# An antibody Fv against a DUF1858 domain, change by change

Let us begin with an arginine. It sat in a helix of our target, a DUF1858 domain-containing protein from Bacillota, and the antibody's light chain gripped it by both side chain and backbone. Every structure and binding effect I describe was computed, and none was measured.

The target: MAEMNEQEQQSKEPIRSDMIVRDVILAHPDAAEVLMRVGMGCISCPAALMENLGDACMVHGLDGEEVVKYLNQELNLPQAD

The starting Fv: VH: QVQLQESGPGLVKPSETLSLTCTVSGFSVSKYAWHWVRQAPGKGLEWLGVIRLSGFTTYNTPFTSRLTISVDTSKNQFSLKLSSVTAADTAVYYCAREELFVIDHWGQGTLVTVSS VL: EIVLTQSPDFQSVTPKEKVTITCRASQSVYSELHWYQQKPDQSPKLLIKHATRLHSGIPSRFSGSGSGTDFTLTINSLEAEDAATYYCQQDFMGRSTFGQGTKLEIK

Modelled complex:
Amino acid sequence: MAEMNEQEQQSKEPIRSDMIVRDVILAHPDAAEVLMRVGMGCISCPAALMENLGDACMVHGLDGEEVVKYLNQELNLPQAD
Amino acid sequence: QVQLQESGPGLVKPSETLSLTCTVSGFSVSKYAWHWVRQAPGKGLEWLGVIRLSGFTTYNTPFTSRLTISVDTSKNQFSLKLSSVTAADTAVYYCAREELFVIDHWGQGTLVTVSS
Amino acid sequence: EIVLTQSPDFQSVTPKEKVTITCRASQSVYSELHWYQQKPDQSPKLLIKHATRLHSGIPSRFSGSGSGTDFTLTINSLEAEDAATYYCQQDFMGRSTFGQGTKLEIK
Repeated sequence: MAEMNEQEQQSKEPIRSDMIVRDVILAHPDAAEVLMRVGMGCISCPAALMENLGDACMVHGLDGEEVVKYLNQELNLPQAD
Repeated sequence: QVQLQESGPGLVKPSETLSLTCTVSGFSVSKYAWHWVRQAPGKGLEWLGVIRLSGFTTYNTPFTSRLTISVDTSKNQFSLKLSSVTAADTAVYYCAREELFVIDHWGQGTLVTVSS
Repeated sequence: EIVLTQSPDFQSVTPKEKVTITCRASQSVYSELHWYQQKPDQSPKLLIKHATRLHSGIPSRFSGSGSGTDFTLTINSLEAEDAATYYCQQDFMGRSTFGQGTKLEIK
């Protein structure tokens, strides 16, 4: 069995609030839709993409830990501790 | 178990402010998002607005000039104020909890009648 | 504003039949569509969340399907206790609307 590459292995790890938004979307393209569905429709802004997910959520009045929990659920990823 | 109980005056005069409180039991009011939804007699459900954990509020468009939703963490309550009421505001008012982006618990509802 | 249109407004049904209620959104809400049951003089009760997920404690005869603009609530074998009004609700981007409701009665 070939070893999983770094990007493929990262895509199986739970999303965390300290991850950079752009990195989350690169690893999980479907994450952009989930974030839009809950009210983060401006995540295409270059400045927002370079923030960690928790800070980006706070700007939109959302709780970062709840958004992370929902993202992992919707993307069929394990929950972070 | 999470329990939500609406309280407030059942009768409000036209042009005055309707004021309701939802008392939360079983969980901290600061840990969830909280909604107000109303239902006029014999009619369907109408969403009024939500207050989120950060204190951020979103109101249904027709109510943006008249509606205020707020949280009192010391009493574990959140509240609704609707100013300048008319007979069209007569309804059963429900408070509700959101978890993981869906309303999963509702209060019992309280009827508020707007009449002279 | 996203308008949800339910169909039918009213349906009289026989126990054990399969019942289908539809909800159509005026624009895509993706999977942010939920179903509630409301019995007379009671608060709404969550049945289906995020279009297809059965809420904890809800009997498996209830199911939801659809995405985007067209959604369906199905009751696979209707029981007498299912006589109620059913509402769909969308909360896409944090702003919510309800459908007008579908009343089911037992024949």

Numbering runs sequentially along each chain. I call antibody residues heavy or light, and all others are the target's.

Our arginine was R37. The light loops surrounded it, heavy CDR-H3 lay against V38 and the helix bearing Y70, and heavy CDR-H2 met the loop around G61. Each step modified the running best, and only improvements were carried forward.

## Heavy R52->I/S54->L/E99->Y

Following heavy R52->I/S54->L/E99->Y, the target was predicted to be bound far worse than by the starting design. In CDR-H2, heavy R52 had rested on L62 and heavy S54 had lacked a steady partner, while heavy E99 in CDR-H3 had grazed E66. The variant could not be placed reliably, so contacts could not tell us which change hurt.

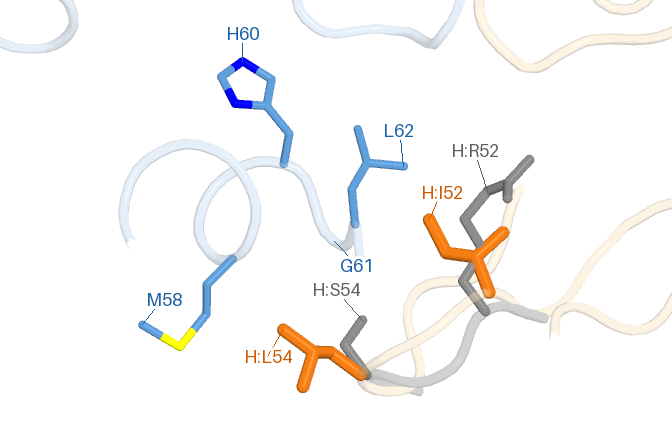
Heavy R52->I/S54->L laid onto the earlier pose near M58, H60, G61 and L62, with old side chains gray, new ones orange and target residues blue. Throughout, dashed lines are the polar contacts of just the one model drawn; only those that persist from model to model count as bonds in the text.

## Heavy L100->W

It seemed from the prediction that the heavy L100->W variant bound far less strongly than the running best. This CDR-H3 leucine had lain against K69 and Y70, with a backbone hydrogen bond to E66. Tryptophan kept all that and added packing on E66, but light R53 lost Q73. Perhaps the bulky ring fitted poorly, though the contacts hardly explained so large a drop.

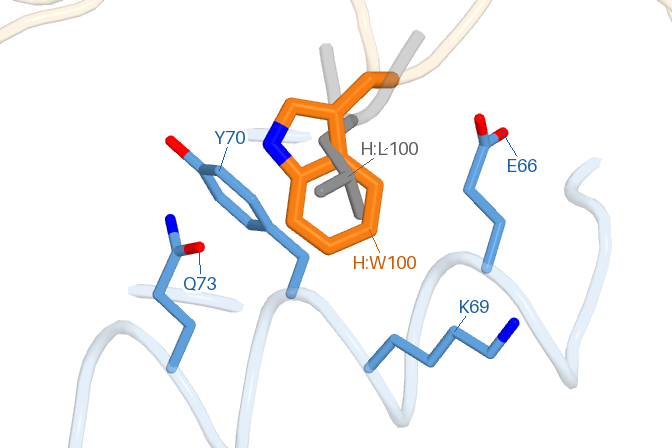
Heavy L100->W beside E66, K69, Y70 and Q73.

## Light E32->R

Once light E32->R was made, the modelled interaction was undermined. The CDR-L1 glutamate had formed a salt bridge with R37 and a hydrogen bond to Y70. The variant took a different pose, its arginine bonding to the V38 backbone and lying against H60, G61 and L62. Reversing the charge opposite R37 probably destabilized the original arrangement.

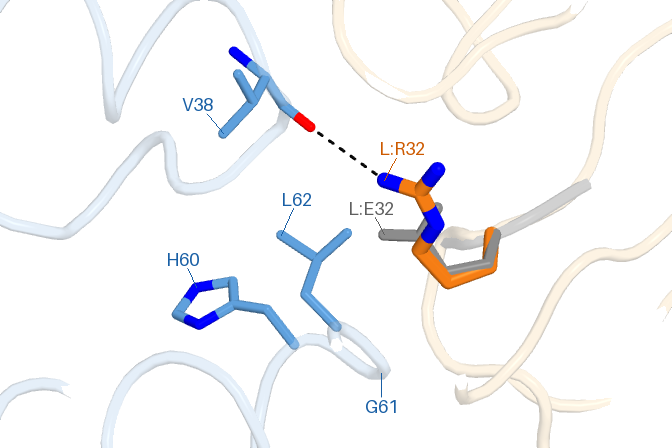
Light E32->R near V38, H60, G61 and L62, with the old binder laid onto the new pose.

## Heavy F101->Y

Following heavy F101->Y, the target was expected to be bound worse than by the running best. This CDR-H3 phenylalanine had nestled among V38, E66, V67 and Y70. Tyrosine lost V67, and several contacts elsewhere slipped, including heavy R52 on L62. I infer that a hydroxyl was unwelcome beside those greasy valines.

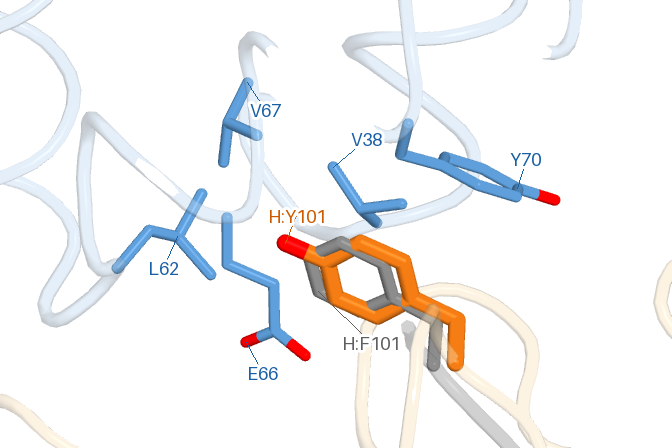
Heavy F101->Y among V38, L62, E66, V67 and Y70.

## Light S31->R

The light S31->R variant seemed, by computation, to bind more strongly, and it became the running best. Serine in CDR-L1 had hydrogen-bonded to R37. The longer arginine leaned on R37 and reached E74 to form a salt bridge, which apparently outweighed the cost of bringing positive charges together.

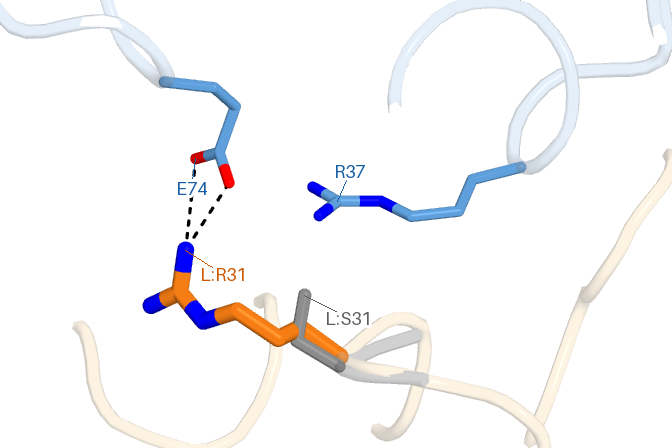
Light S31->R with R37 and E74.

## Light Y30->N/R31->I/F92->Y

Once light Y30->N/R31->I/F92->Y was made, the predicted interaction was severely undermined. Light Y30 in CDR-L1 had spread across E33, M36 and R37, whereas asparagine hydrogen-bonded to E33 and left M36. Light I31 could not bridge to E74, and light Y92 in CDR-L3 kept R37 but also lost M36. Uncovering the methionine and losing the bridge may both have mattered.

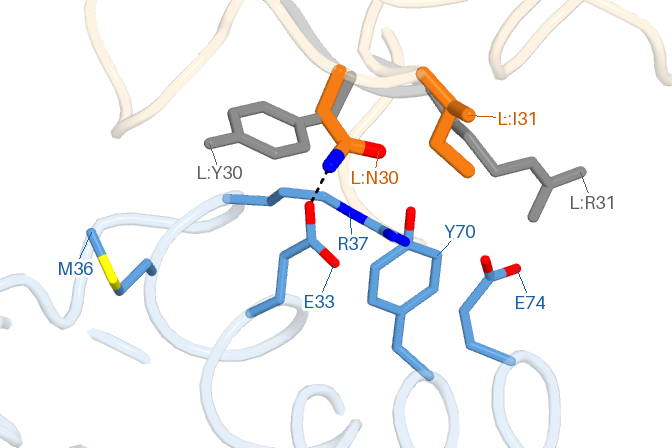
Light Y30->N/R31->I near E33, M36, R37 and E74.

## Light L33->F

Following light L33->F, the target was predicted to be bound better, giving us a new running best. Neither side chain at this CDR-L1 position touched the target steadily, but neighbouring light E32 gained packing against Y70. The larger residue may have helped indirectly, by shaping the loop.

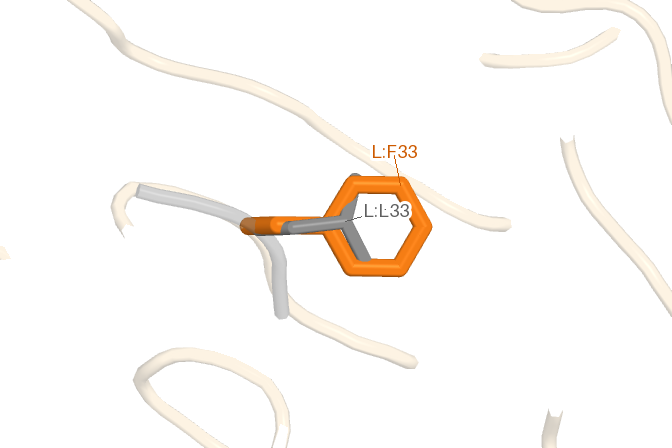
Light L33->F, with no target residue near enough to draw.

## Heavy L100->D

In the model, the heavy L100->D variant seemed to bind far less strongly than the running best. Leucine had covered K69 and Y70, and with aspartate no dependable pose emerged. A short, charged side chain would plausibly give up that packing while being repelled by E66.

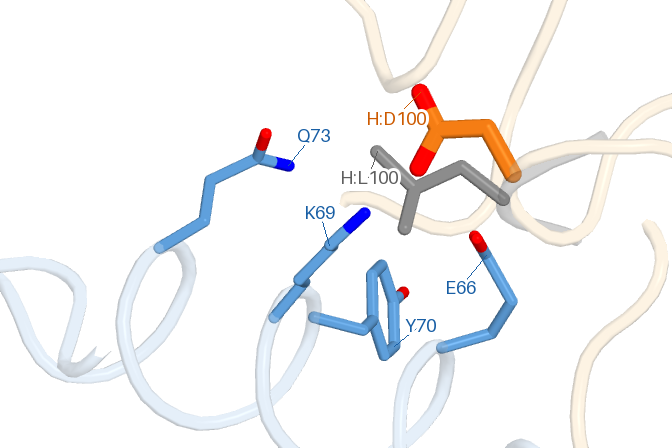
Heavy L100->D beside E66, K69, Y70 and Q73.

## Heavy S54->R/F56->I and light M93->Q

Once heavy S54->R/F56->I and light M93->Q were made, the computed interaction was strengthened, and this variant became the running best. Heavy R54 packed against M58 and hydrogen-bonded to its backbone, where serine had made no steady contact. Heavy I56 lay on H60 and G61, as phenylalanine had. Nearby, heavy R52 gained G61, and heavy L53 gained M58 and G61.

In CDR-L3, light Q93 kept methionine's packing on M36 and its backbone bond with R37, adding contact with G39 and a hydrogen bond to the M36 backbone. Polar side chains finding exposed backbone offered a plausible explanation, but no single change could claim the credit.

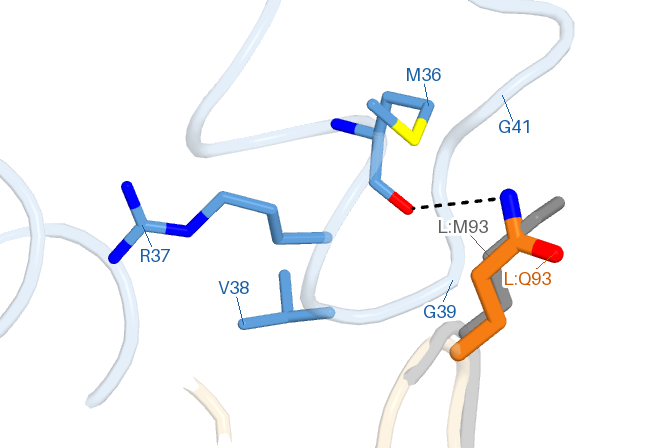
Light M93->Q near M36, R37, V38 and G39.

## Light F92->L

Following light F92->L, the target was expected to be bound about as well as by the running best. Phenylalanine had covered M36 and R37. Leucine held only R37, and light Q93 lost its bond to the M36 backbone. A smaller hydrophobic side chain apparently sufficed, but without a gain it was not kept.

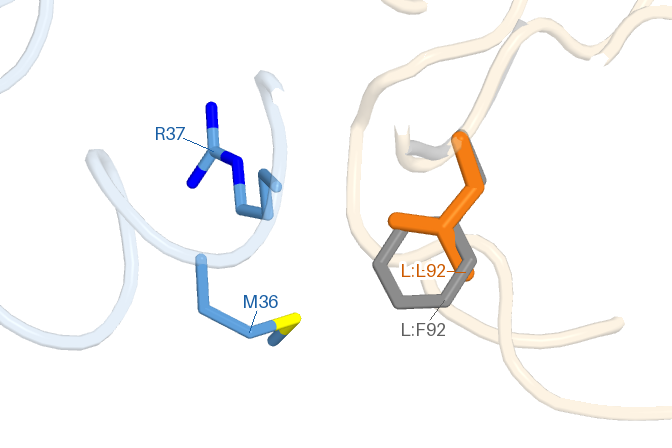
Light F92->L with M36 and R37.

## Light F92->E

It seemed that the light F92->E variant, as modelled, bound far less strongly than the running best. Glutamate gained a salt bridge with R37 but left M36, and light Y30 came away from E33 and M36. Notice that an attractive charge pair apparently could not repay the disturbed packing around it.

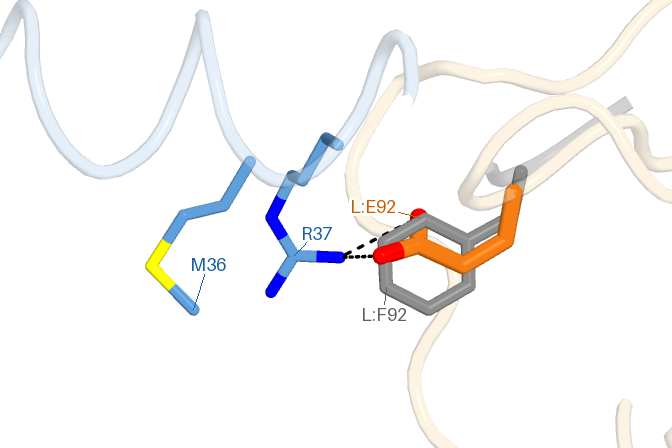
Light F92->E with M36 and R37.

## Light F92->P

Once light F92->P was made, the predicted interaction was badly undermined. Proline left M36 and merely brushed R37. Light Y30 lost M36 too, and light Q93 lost its hydrogen bond there while gaining packing on R37. Proline probably offered too little reach, and may have distorted the loop.

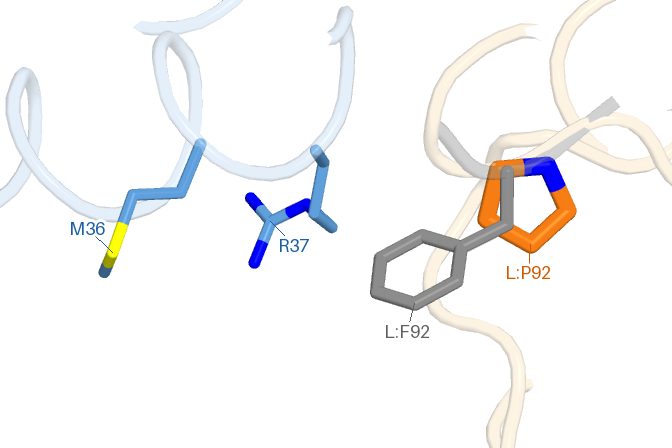
Light F92->P with M36 and R37.

## Heavy R54->K/F101->V and light R53->S

Following heavy R54->K/F101->V and light R53->S, predicted binding was worse than for the running best. Heavy K54 stayed on M58 without the backbone bond. Heavy V101 kept V38 and Y70 but fell short of E66 and V67. In CDR-L2, light S53 only grazed Q73, where arginine had packed. This step alone could not separate those losses.

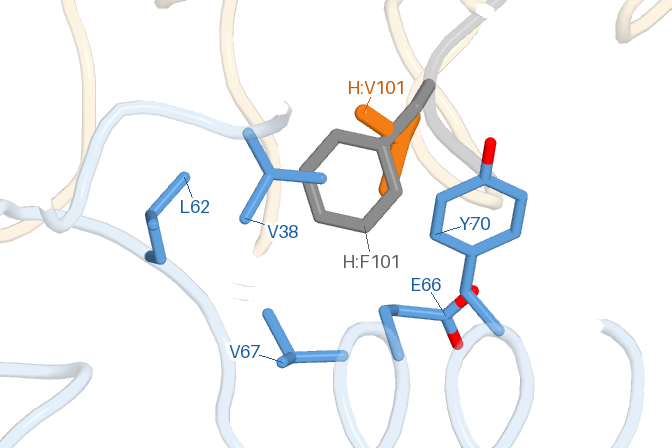
Heavy F101->V among V38, L62, E66, V67 and Y70.

## Heavy E99->R and light Y30->F/R31->Y

The variant with heavy E99->R and light Y30->F/R31->Y seemed, in the prediction, to bind far less strongly than the running best. Heavy R99 still only skimmed E66, and light F30 kept the tyrosine's contacts. Light Y31 lay on R37 without the E74 bridge, while heavy L100 lost Y70 and heavy L53 lost M58. The missing bridge was one suspect among several.

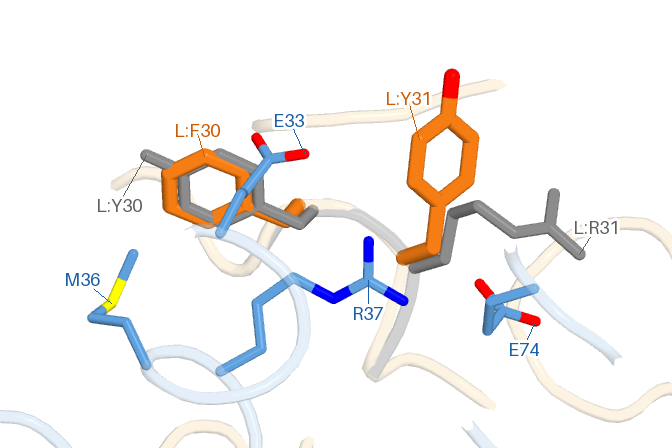
Light Y30->F/R31->Y near E33, M36, R37 and E74.

## Light R53->S

Once light R53->S was made alone, the modelled interaction was preserved much as in the running best, which stayed in place. Arginine's contact with Q73 disappeared at no evident cost. That pointed to heavy R54->K, heavy F101->V or both as the likelier trouble in the earlier combination.

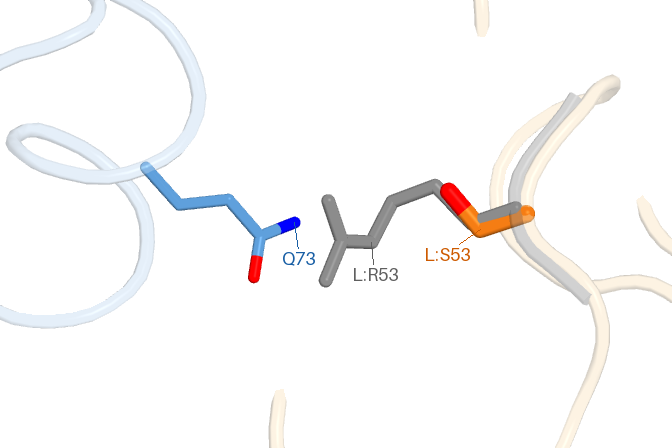
Light R53->S beside Q73.

## Light F92->Y

Following light F92->Y, the target was predicted to be bound about as well as before, so phenylalanine stayed. Tyrosine covered M36 and R37 in the same way. Its tolerance here suggested that the CDR-L1 changes had driven the drop with light Y30->N/R31->I/F92->Y, although the background had since changed.

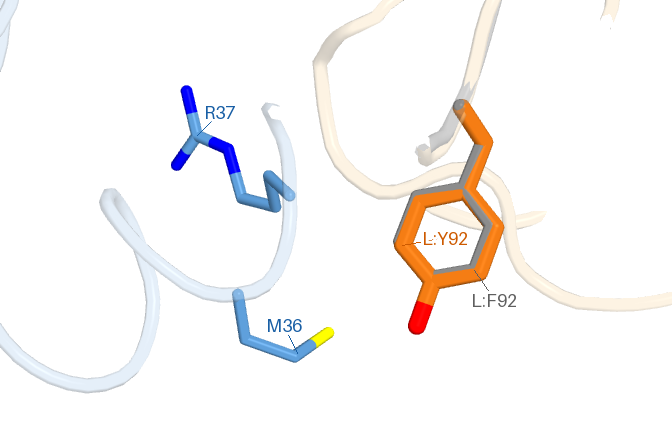
Light F92->Y with M36 and R37.

## Light R53->Q

It seemed from the computation that the light R53->Q variant bound about as strongly as the running best, and it was not kept. Glutamate traded packing on Q73 for glancing contact with Q73 and E74, again suggesting that this position contributed little.

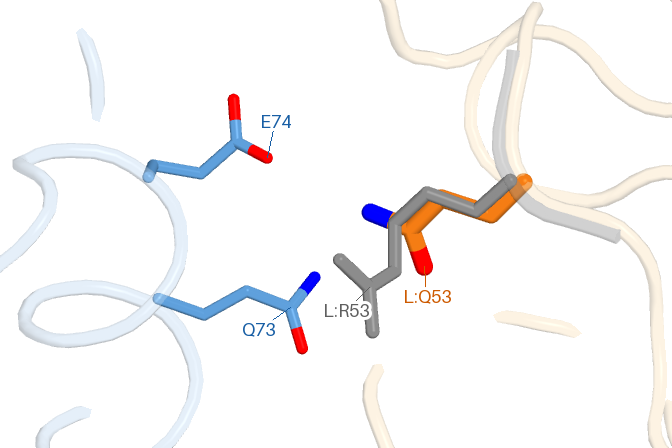
Light R53->Q beside Q73 and E74.

## Heavy R54->Y

Once heavy R54->Y was made, the predicted interaction was roughly preserved, and the running best stood. Tyrosine rested on M58 without arginine's backbone bond, and heavy L53 lost M58. That hydrogen bond therefore looked dispensable, at least with a ring in its place.

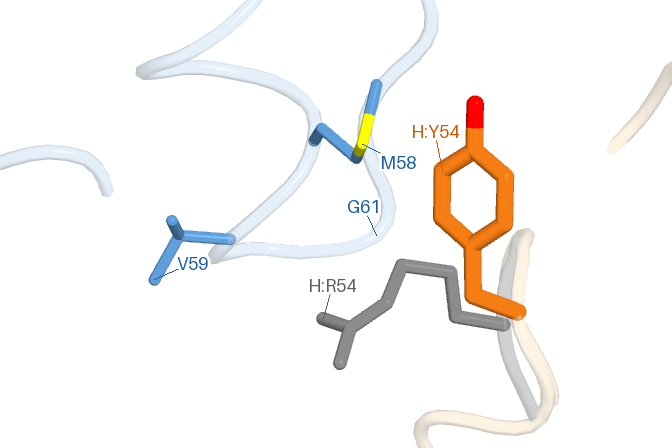
Heavy R54->Y near M58, V59 and G61.

## What this target wanted

The overall best carried heavy S54->R/F56->I and light S31->R/L33->F/M93->Q. It was predicted to bind far better than the start, with a confidently modelled interface.

Its sequence: VH: QVQLQESGPGLVKPSETLSLTCTVSGFSVSKYAWHWVRQAPGKGLEWLGVIRLRGITTYNTPFTSRLTISVDTSKNQFSLKLSSVTAADTAVYYCAREELFVIDHWGQGTLVTVSS VL: EIVLTQSPDFQSVTPKEKVTITCRASQSVYREFHWYQQKPDQSPKLLIKHATRLHSGIPSRFSGSGSGTDFTLTINSLEAEDAATYYCQQDFQGRSTFGQGTKLEIK

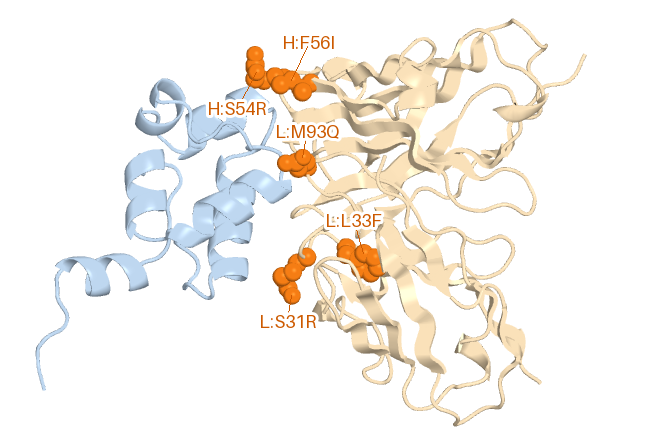
The final complex, with the target pale blue, the binder pale orange and side chains that differ from the start as orange spheres.

So let us return to R37. The predictions favored an acid facing it at light 32, an arginine reaching E74 from light 31, and phenylalanine at light 33, probably as loop support. Over M36 and R37 they favored nonpolar cover, from a ring at light 30 and from phenylalanine, tyrosine or leucine at light 92.

On the heavy chain, they favored leucine at 100 against K69 and Y70, and phenylalanine at 101 against V38, V67 and Y70. A long side chain reaching M58 from heavy 54, isoleucine at heavy 56 and glutamine at light 93 were favored as a group, while light 53 was permissive.

They argued against arginine at light 32, glutamate or proline at light 92, tryptophan or aspartate at heavy 100, and an added hydroxyl at heavy 101. Above all, they favored keeping the hydrophobic packing intact, with salt bridges to R37 and E74 alongside it.